Biochemist: The target is the YlbF family regulator from Peptococcaceae, and its sequence is: MLGTGGVKVSLEKIYDMAVELGKAIAETEEFKDMKQSELAIMRNEDAAGLVEKLNNAKRGVERKKMLGELTEADAIEMGEIEKEVLSNQVVKQSFEANAMFNNFMQKISVKIRDGIREKSDHLV
The 72-residue minibinder we start from is: SSSPAIEFAEIFLQRLRRRVESEPDEGGEGSKELRRAARLLSSFIDFVRASGSDADEQELFNFVLFLDDALQ

Predicted starting complex, target first:
């Protein structure tokens, strides 16, 4: 039965396990693909410029939303910028790698929930 | 209250900018990559600060972790 070590020992062990999980995640193809895609963007001035443009556009939309000034024309312009950004293959591949990594991390979260449920079912 | 992810990202950006400033002025690809990384990180921080969403803050934190690993 877990819990014989007390609360302070159990917390430190949980944190150590989280660190070891992080190290294992860094060795996955999903993480390596994401890292490779970030490097590809940084090595391509056009791609980096498009991502910077996208970030600036998203910031402008958020500021207008906060001020209650966002218009339909703003939304159309944002859509055009997103289309332009995704037409660059380096950026598109990076967004795809990011989506794959996010999906992988979501699966990790599900597995953690599964472990909690198995222990909780035992205690019911 | 201040976001730990934004604070972490800002500290990393300062370190990155100092590294860029300390590079020989040669225009090499490594120096250009560092400059582009600093620009991207700066723009991402500015967006996340405006957004204020937990999801965007997490993505910023992850981006800094990728940059730190990728630029070694």
């Amino acid at each position: 039965m877990l819990g014989t070590g007390g609360v302070k020992v159990s917390l430190e062990k949980i944190y150590d396990m989280a660190v070891e999980l992080g190290k294992a995640i860094a060795e996955t193809e999903e993480f390596k693909d994401m890292k490779q895609s970030e490097l590809a963007i940084m090595r391509n001035e056009d791609a980096a410029g498009l991502v910077e443009k996208l970030n600036n556009a998203k910031r402008g939309v958020e500021r207008k939303k906060m001020l209650g000034e966002l218009t339909e024309a703003d939304a159309i312009e944002m859509g055009e910028i997103e289309k332009e950004v995704l037409s660059n293959q380096v950026v598109k591949q990076s967004f795809e790698a990011n989506a794959m990594f996010n999906n992988f991390m979501q699966k990790i979260s599900v597995k953690i929930r599964d472990g909690i449920r198995e222990k909780s079912d035992h205690l019911v | 209250s201040s976001s730990p992810a934004i604070e972490f990202a800002e500290i990393f950006l300062q370190r990155l900018r100092r590294r860029v400033e300390s590079e020989p002025d040669e225009g090499g690809e490594g120096s250009k990559e560092l400059r582009r990384a600093a620009r991207l990180l700066s723009s991402f921080i500015d967006f996340v600060r405006a957004s204020g969403s937990d999801a965007d803050e997490q993505e910023l934190f992850n981006f800094v972790l990728f940059l730190d690993d990728a630029l070694q």
Structures and outcomes here are all computed, none measured: each effect on binding is inferred from how a structure prediction model rates the interface. The first variant makes three substitutions on the binder's helix 3: E59F, F66Y and A70G. What happens?

Structural biologist: It is predicted to bind much more weakly, so the parent stays. Tyr66 keeps Phe66's contacts with the target's Phe31, Met34, Glu38 and Phe101. Gly70 loses Ala70's contact with Lys35 and most of that with Leu39, while Phe59 swaps a glancing touch on Asn102 for contact with Asn98. One inference is that tyrosine's hydroxyl is unwelcome beside Phe31 and Met34, but the three changes can't be separated.

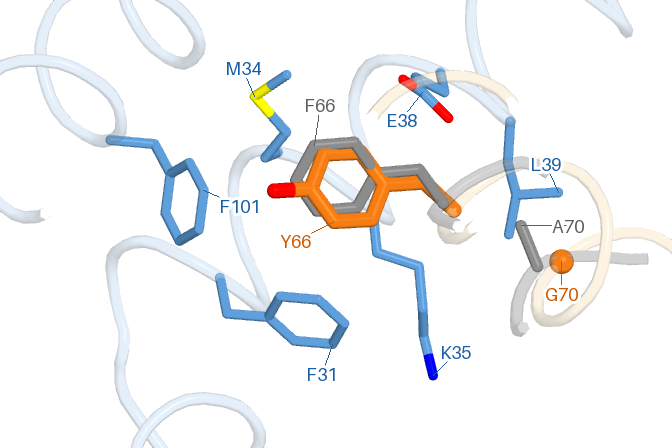
F66Y and A70G beside the target's Phe31, Met34, Lys35, Glu38, Leu39 and Phe101, with old side chains gray, new ones orange and target residues blue. Here and below, any dashes link polar atoms that lie close in one sampled model; the text follows the consensus of the predictions, so the two can differ.

Biochemist: Now A50V on helix 2, with N62F and L67A on helix 3. How does that set fare?

Structural biologist: It outperforms the parent in silico, and all three substitutions carry forward. Val50 fills out contacts with Arg59, Glu62 and Arg63 that Ala50 hardly made. Phe62 reaches Phe31, Met34 and Phe101, where Asn62 had no lasting contact. Ala67 gives up most of Leu67's contact with Met42. The added nonpolar surface probably helps, though the set doesn't show which change matters.

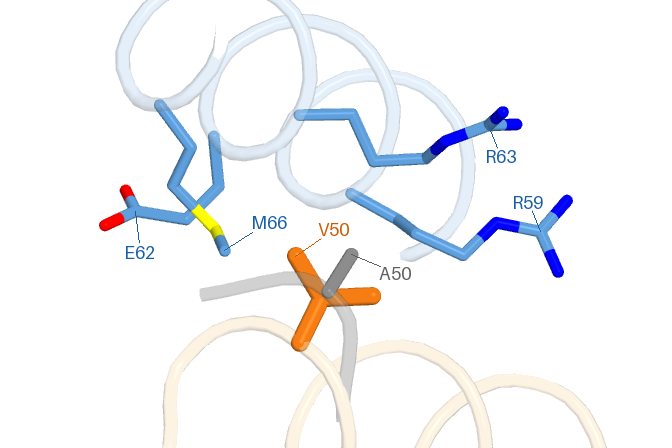
A50V near the target's Arg59, Glu62, Arg63 and Met66.

Biochemist: On that new parent, take F63M, F66Y and D69A, all on helix 3.

Structural biologist: This variant is expected to reduce affinity sharply, and it is dropped. Asp69 had a salt bridge with the target's Lys35, and Ala69 has no contact there. Met63 loses Phe63's contact with Met42 and only grazes Glu38. Tyr66 again keeps its predecessor's neighbors. Losing the charge pair with Lys35 is a likely contributor, but not an isolated one.

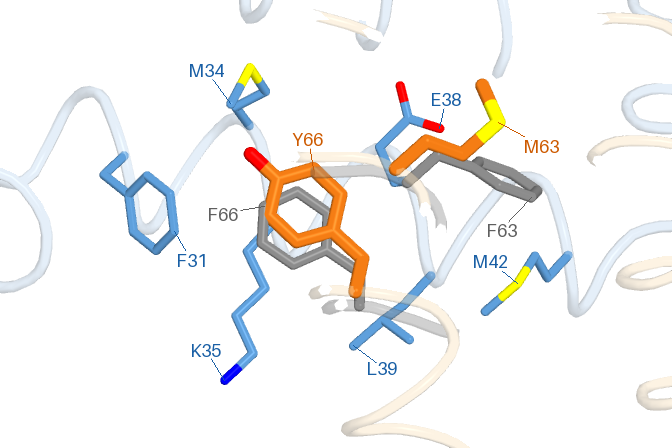
F66Y and F63M near the target's Phe31, Met34, Lys35, Glu38, Leu39 and Met42.

Biochemist: What about S43T on helix 2 together with F62L on helix 3?

Structural biologist: Predicted binding is essentially unchanged, so the parent stands. Thr43 keeps both the contact with Glu52 and the hydrogen bond to Asn55, plausibly because it retains serine's hydroxyl. Leu62 makes only light contact with Phe31, Met34 and Phe101, which Phe62 covered well. The contacts don't explain why that loss costs so little.

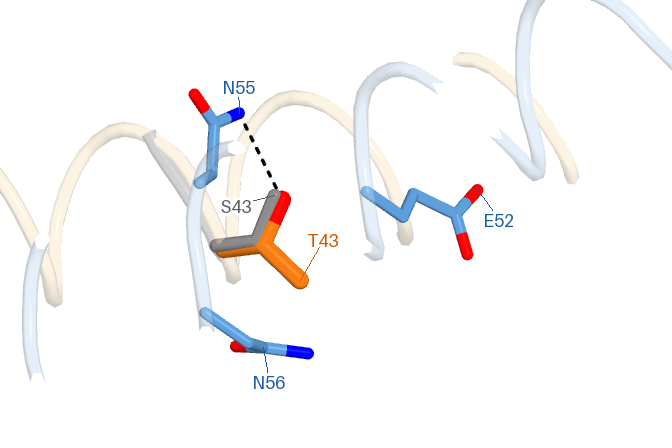
S43T near the target's Glu52, Asn55 and Asn56.

Biochemist: Two aromatic positions on helix 2 come next: F44L and F47Y.

Structural biologist: Together they are predicted to strengthen binding, and both are kept. The contacts give little reason. Leu44 touches Asn55 as lightly as Phe44 did, and Tyr47 still lies against Lys58 and Arg59. Perhaps tyrosine's polar hydroxyl suits those charged neighbors better, but that is only an inference.

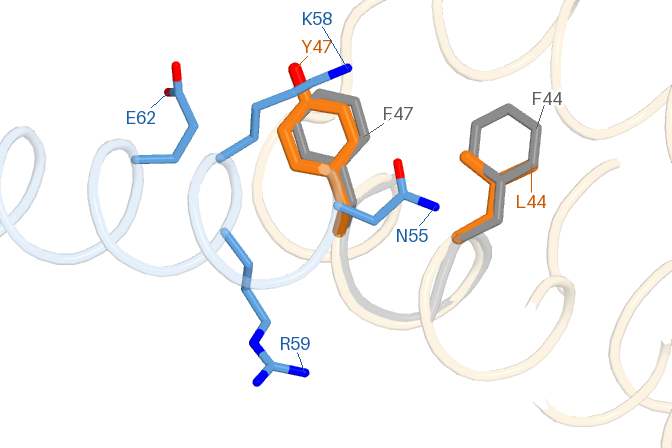
F47Y and F44L near the target's Asn55, Lys58, Arg59 and Glu62.

Biochemist: With Tyr47 now in the parent, consider Y47I on helix 2 and F66Q on helix 3.

Structural biologist: The pair is predicted to diminish binding greatly, and neither is kept. Gln66 holds on to Lys35 but loses Phe31, Met34 and Glu38. Ile47 trades Arg59 for Asn55 while keeping Lys58. Elsewhere, the binder's Arg36 and Arg39 both lose their salt bridges with Glu45. A polar amide is probably a poor replacement for an aromatic ring beside Phe31 and Met34.

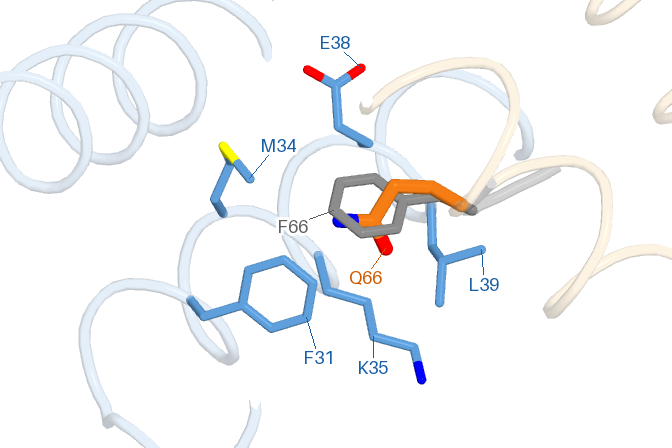
F66Q near the target's Phe31, Met34, Lys35, Glu38 and Leu39.

Biochemist: Three helix 2 substitutions follow: R39H, S43H and D46Y.

Structural biologist: This variant underperforms by a wide margin in silico, and the model settles on no reliable placement, so its new contacts can't be read. In the parent, Arg39 pairs with Glu45 and Glu52, Ser43 hydrogen-bonds to Asn55, and Asp46 pairs with Arg59. Histidine, mostly uncharged at neutral pH, would likely pair less well with those glutamates. The parent remains.

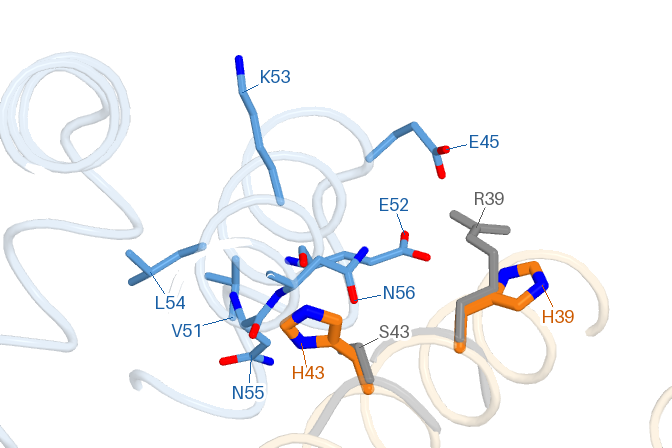
S43H and R39H, with the variant laid onto the earlier design's pose, near the target's Glu45, Val51, Glu52, Lys53, Leu54, Asn55 and Asn56.

Biochemist: How about R36Y and V50W on helix 2, plus F66Y on helix 3?

Structural biologist: Binding is predicted to weaken severely, again without a trustworthy pose, and the parent is retained. Arg36 normally hydrogen-bonds to the backbone of Met42 and forms a salt bridge with Glu45. Tyrosine has no positive charge to offer that glutamate, a probable part of the problem. The shares of Trp50 and Tyr66 remain unknown.

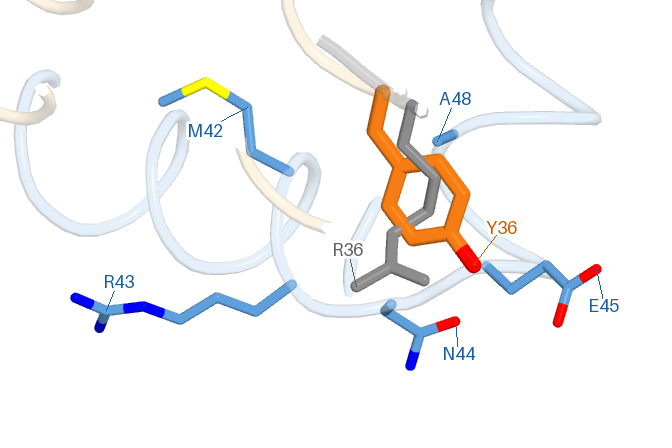
R36Y near the target's Met42, Arg43, Asn44, Glu45 and Ala48.

Biochemist: Staying on helix 2, what do S43D, L44A and D46E do?

Structural biologist: They are expected to reduce affinity heavily, with no dependable pose, and none is adopted. Ser43 sits against Glu52 while bonding to Asn55, so Asp43 would probably bring unwelcome negative charge near that glutamate. Leu44 touched Asn55 only lightly. Glu46 preserves the charge that Asp46 directs at Arg59, so charge alone doesn't account for the result.

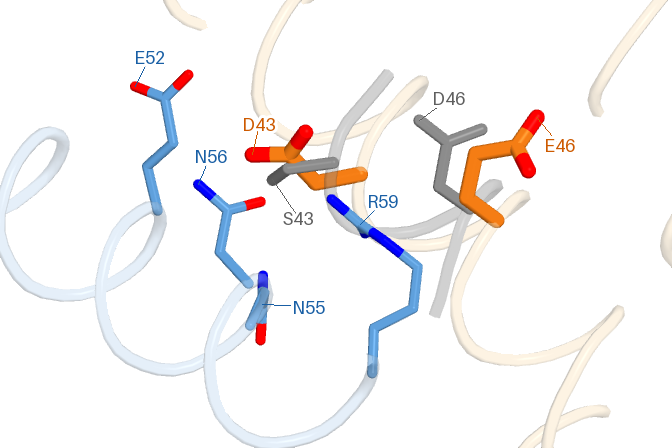
S43D and D46E near the target's Glu52, Asn55, Asn56 and Arg59.

Biochemist: Next come L44E on helix 2 and F62M and A67I on helix 3.

Structural biologist: That variant is predicted to bind far more weakly, so the parent holds. Yet Glu44 gains a hydrogen bond to Asn55, and Ile67 still meets Met42. Met62 loses Met34 but keeps Phe31 and Phe101, while the unchanged Phe63 shifts from Met42 to Glu38. Bulkier Ile67 might disturb the fit there, but the contacts don't explain so large a drop.

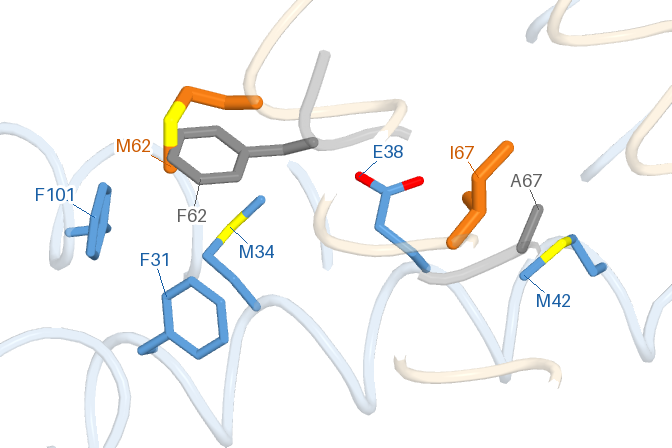
F62M and A67I near the target's Phe31, Met34, Glu38, Met42 and Phe101.

Biochemist: And L40V and D46S on helix 2, with F62R on helix 3?

Structural biologist: Predicted affinity barely moves, and the parent is unchanged. Val40 keeps Ala48 but loses Met42, Val51 and Glu52. Ser46 still touches Arg59 without Asp46's salt bridge. Arg62 retains Met34 and Phe101 but not Phe31, perhaps through the nonpolar part of its long side chain. Why these losses cost so little isn't clear from the contacts.

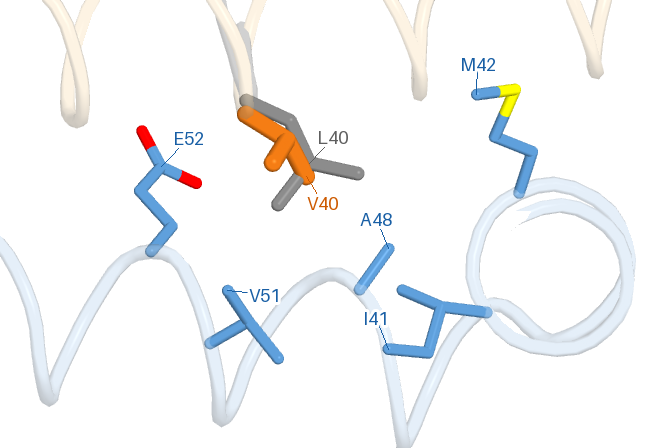
L40V near the target's Ile41, Met42, Ala48, Val51 and Glu52.

Biochemist: Now A37V on helix 2, with A55Q and D69E on helix 3.

Structural biologist: This one is predicted to boost binding, and all three become part of the parent. Val37 meets Met42 and Gln55 meets Asn102, where the two alanines had no steady contact. Glu69 preserves the salt bridge with Lys35, as expected from its matching charge. There are losses too: Glu33's salt bridge with Arg43, Arg36's contact with Arg43 and Ala70's with Leu39. The gain belongs to the set.

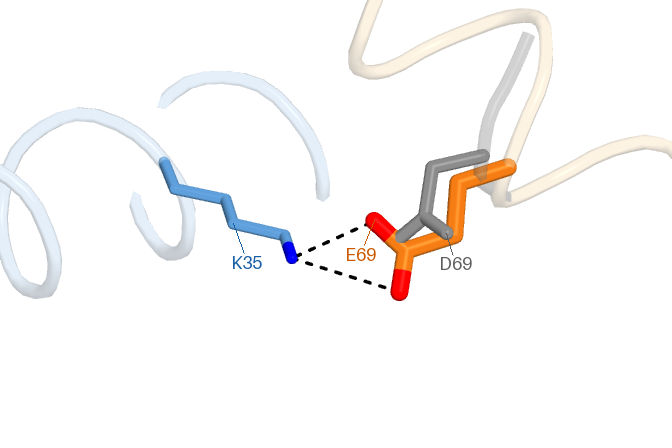
D69E beside the target's Lys35.

Biochemist: From there, try E33S and R36I on helix 2 with F62L on helix 3.

Structural biologist: The variant is predicted to bind more weakly, and the parent stays. Ile36 still touches Glu45 but loses the salt bridge, the contact with Ala48 and the hydrogen bond to Met42's backbone. Ser33 drops a faint contact with Met42 and Arg43, and Leu62 keeps only Met34. An uncharged isoleucine can't pair with Glu45, which likely contributes.

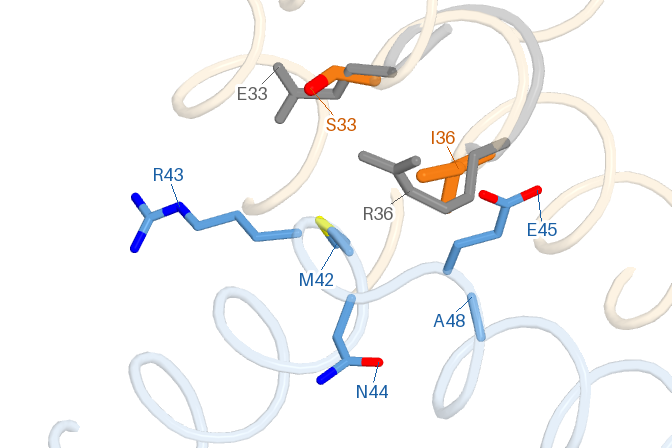
R36I and E33S near the target's Met42, Arg43, Asn44, Glu45 and Ala48.

Biochemist: What if Arg36 keeps a positive charge, as R36K, alongside Q58R and F66W on helix 3?

Structural biologist: Binding is still predicted to be much weaker, with no reliable pose, and the parent is kept. Gln58 only brushed Phe101, Asn102 and Met105. Phe66 lies against Phe31, Met34, Lys35 and Glu38, where larger tryptophan may not fit. Whether Lys36 is harmful by itself can't be told.

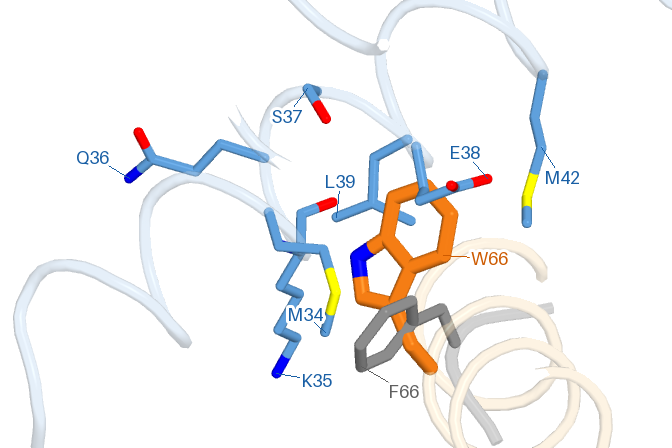
F66W, with the variant laid onto the earlier design's pose, near the target's Met34, Lys35, Gln36, Ser37, Glu38, Leu39 and Met42.

Biochemist: Consider G28T, in a loop, and V50A on helix 2.

Structural biologist: The two leave predicted binding about where it was, so the parent continues. Position 28 has no steady target contact either way. Ala50 loses Arg63 and only skims Arg59 and Glu62, which fits its smaller size. Val50's extra contacts therefore seem to matter little in this background.

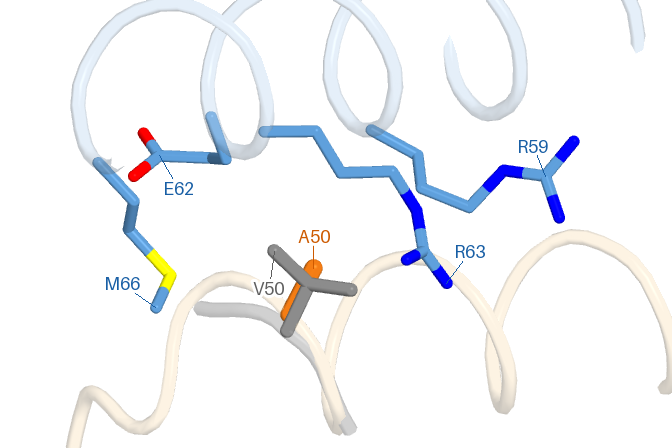
V50A near the target's Arg59, Glu62, Arg63 and Met66.

Biochemist: And D46G on helix 2 with F66L on helix 3?

Structural biologist: No meaningful change is predicted, and the parent is retained. Leu66 keeps Met34, Lys35 and Glu38 but loses Phe31, while Gly46 barely reaches Arg59. Leucine is nonpolar like phenylalanine, which may be why it is tolerated here.

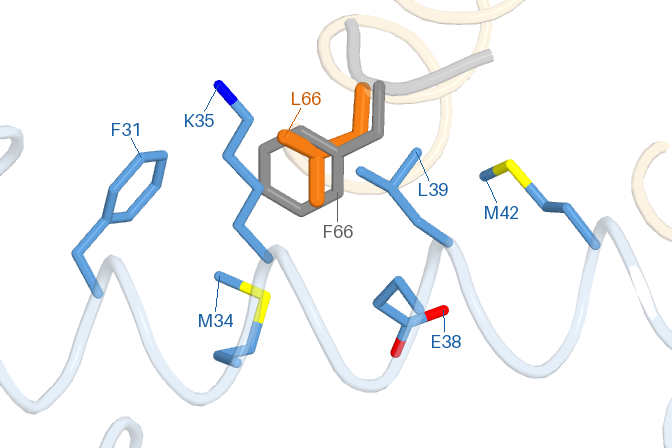
F66L near the target's Phe31, Met34, Lys35, Glu38, Leu39 and Met42.

Biochemist: Which design comes out best overall?

Structural biologist: The parent carrying A37V, F44L, F47Y, A50V, A55Q, N62F, L67A and D69E, which is predicted to bind far more tightly than the start: SSSPAIEFAEIFLQRLRRRVESEPDEGGEGSKELRRVARLLSSLIDYVRVSGSDQDEQELFFFVLFADEALQ

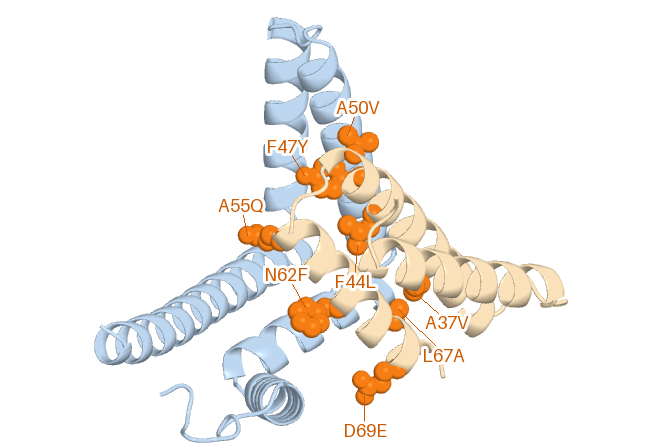
The whole final complex, with the target pale blue, the binder pale orange and the side chains that differ from the start shown as orange spheres.

Biochemist: So what does this target want from a binder?

Structural biologist: The predictions favor two charge-matched regions around a nonpolar center. On helix 2, keep arginine at 36 and 39 to face Glu45 and Glu52; every replacement tried sits in a weaker variant, always with other changes. On helix 3, keep an acid at 69 for Lys35. Position 66 wants a nonpolar side chain: phenylalanine is the safe choice and leucine looks tolerable, while tyrosine, glutamine and tryptophan appear only in much weaker sets.

Position 43 suits a small hydroxyl side chain, serine or threonine, near Glu52 and Asn55; aspartate and histidine are best avoided. An aromatic at 47, valine at 37 and glutamine at 55 are reasonable, though none is proven alone. Positions 40, 46, 50 and 62 look more forgiving, but not of everything: tyrosine or glutamate at 46, tryptophan at 50 and methionine at 62 all occur in variants that fall sharply. At 67, alanine is the cautious choice over isoleucine.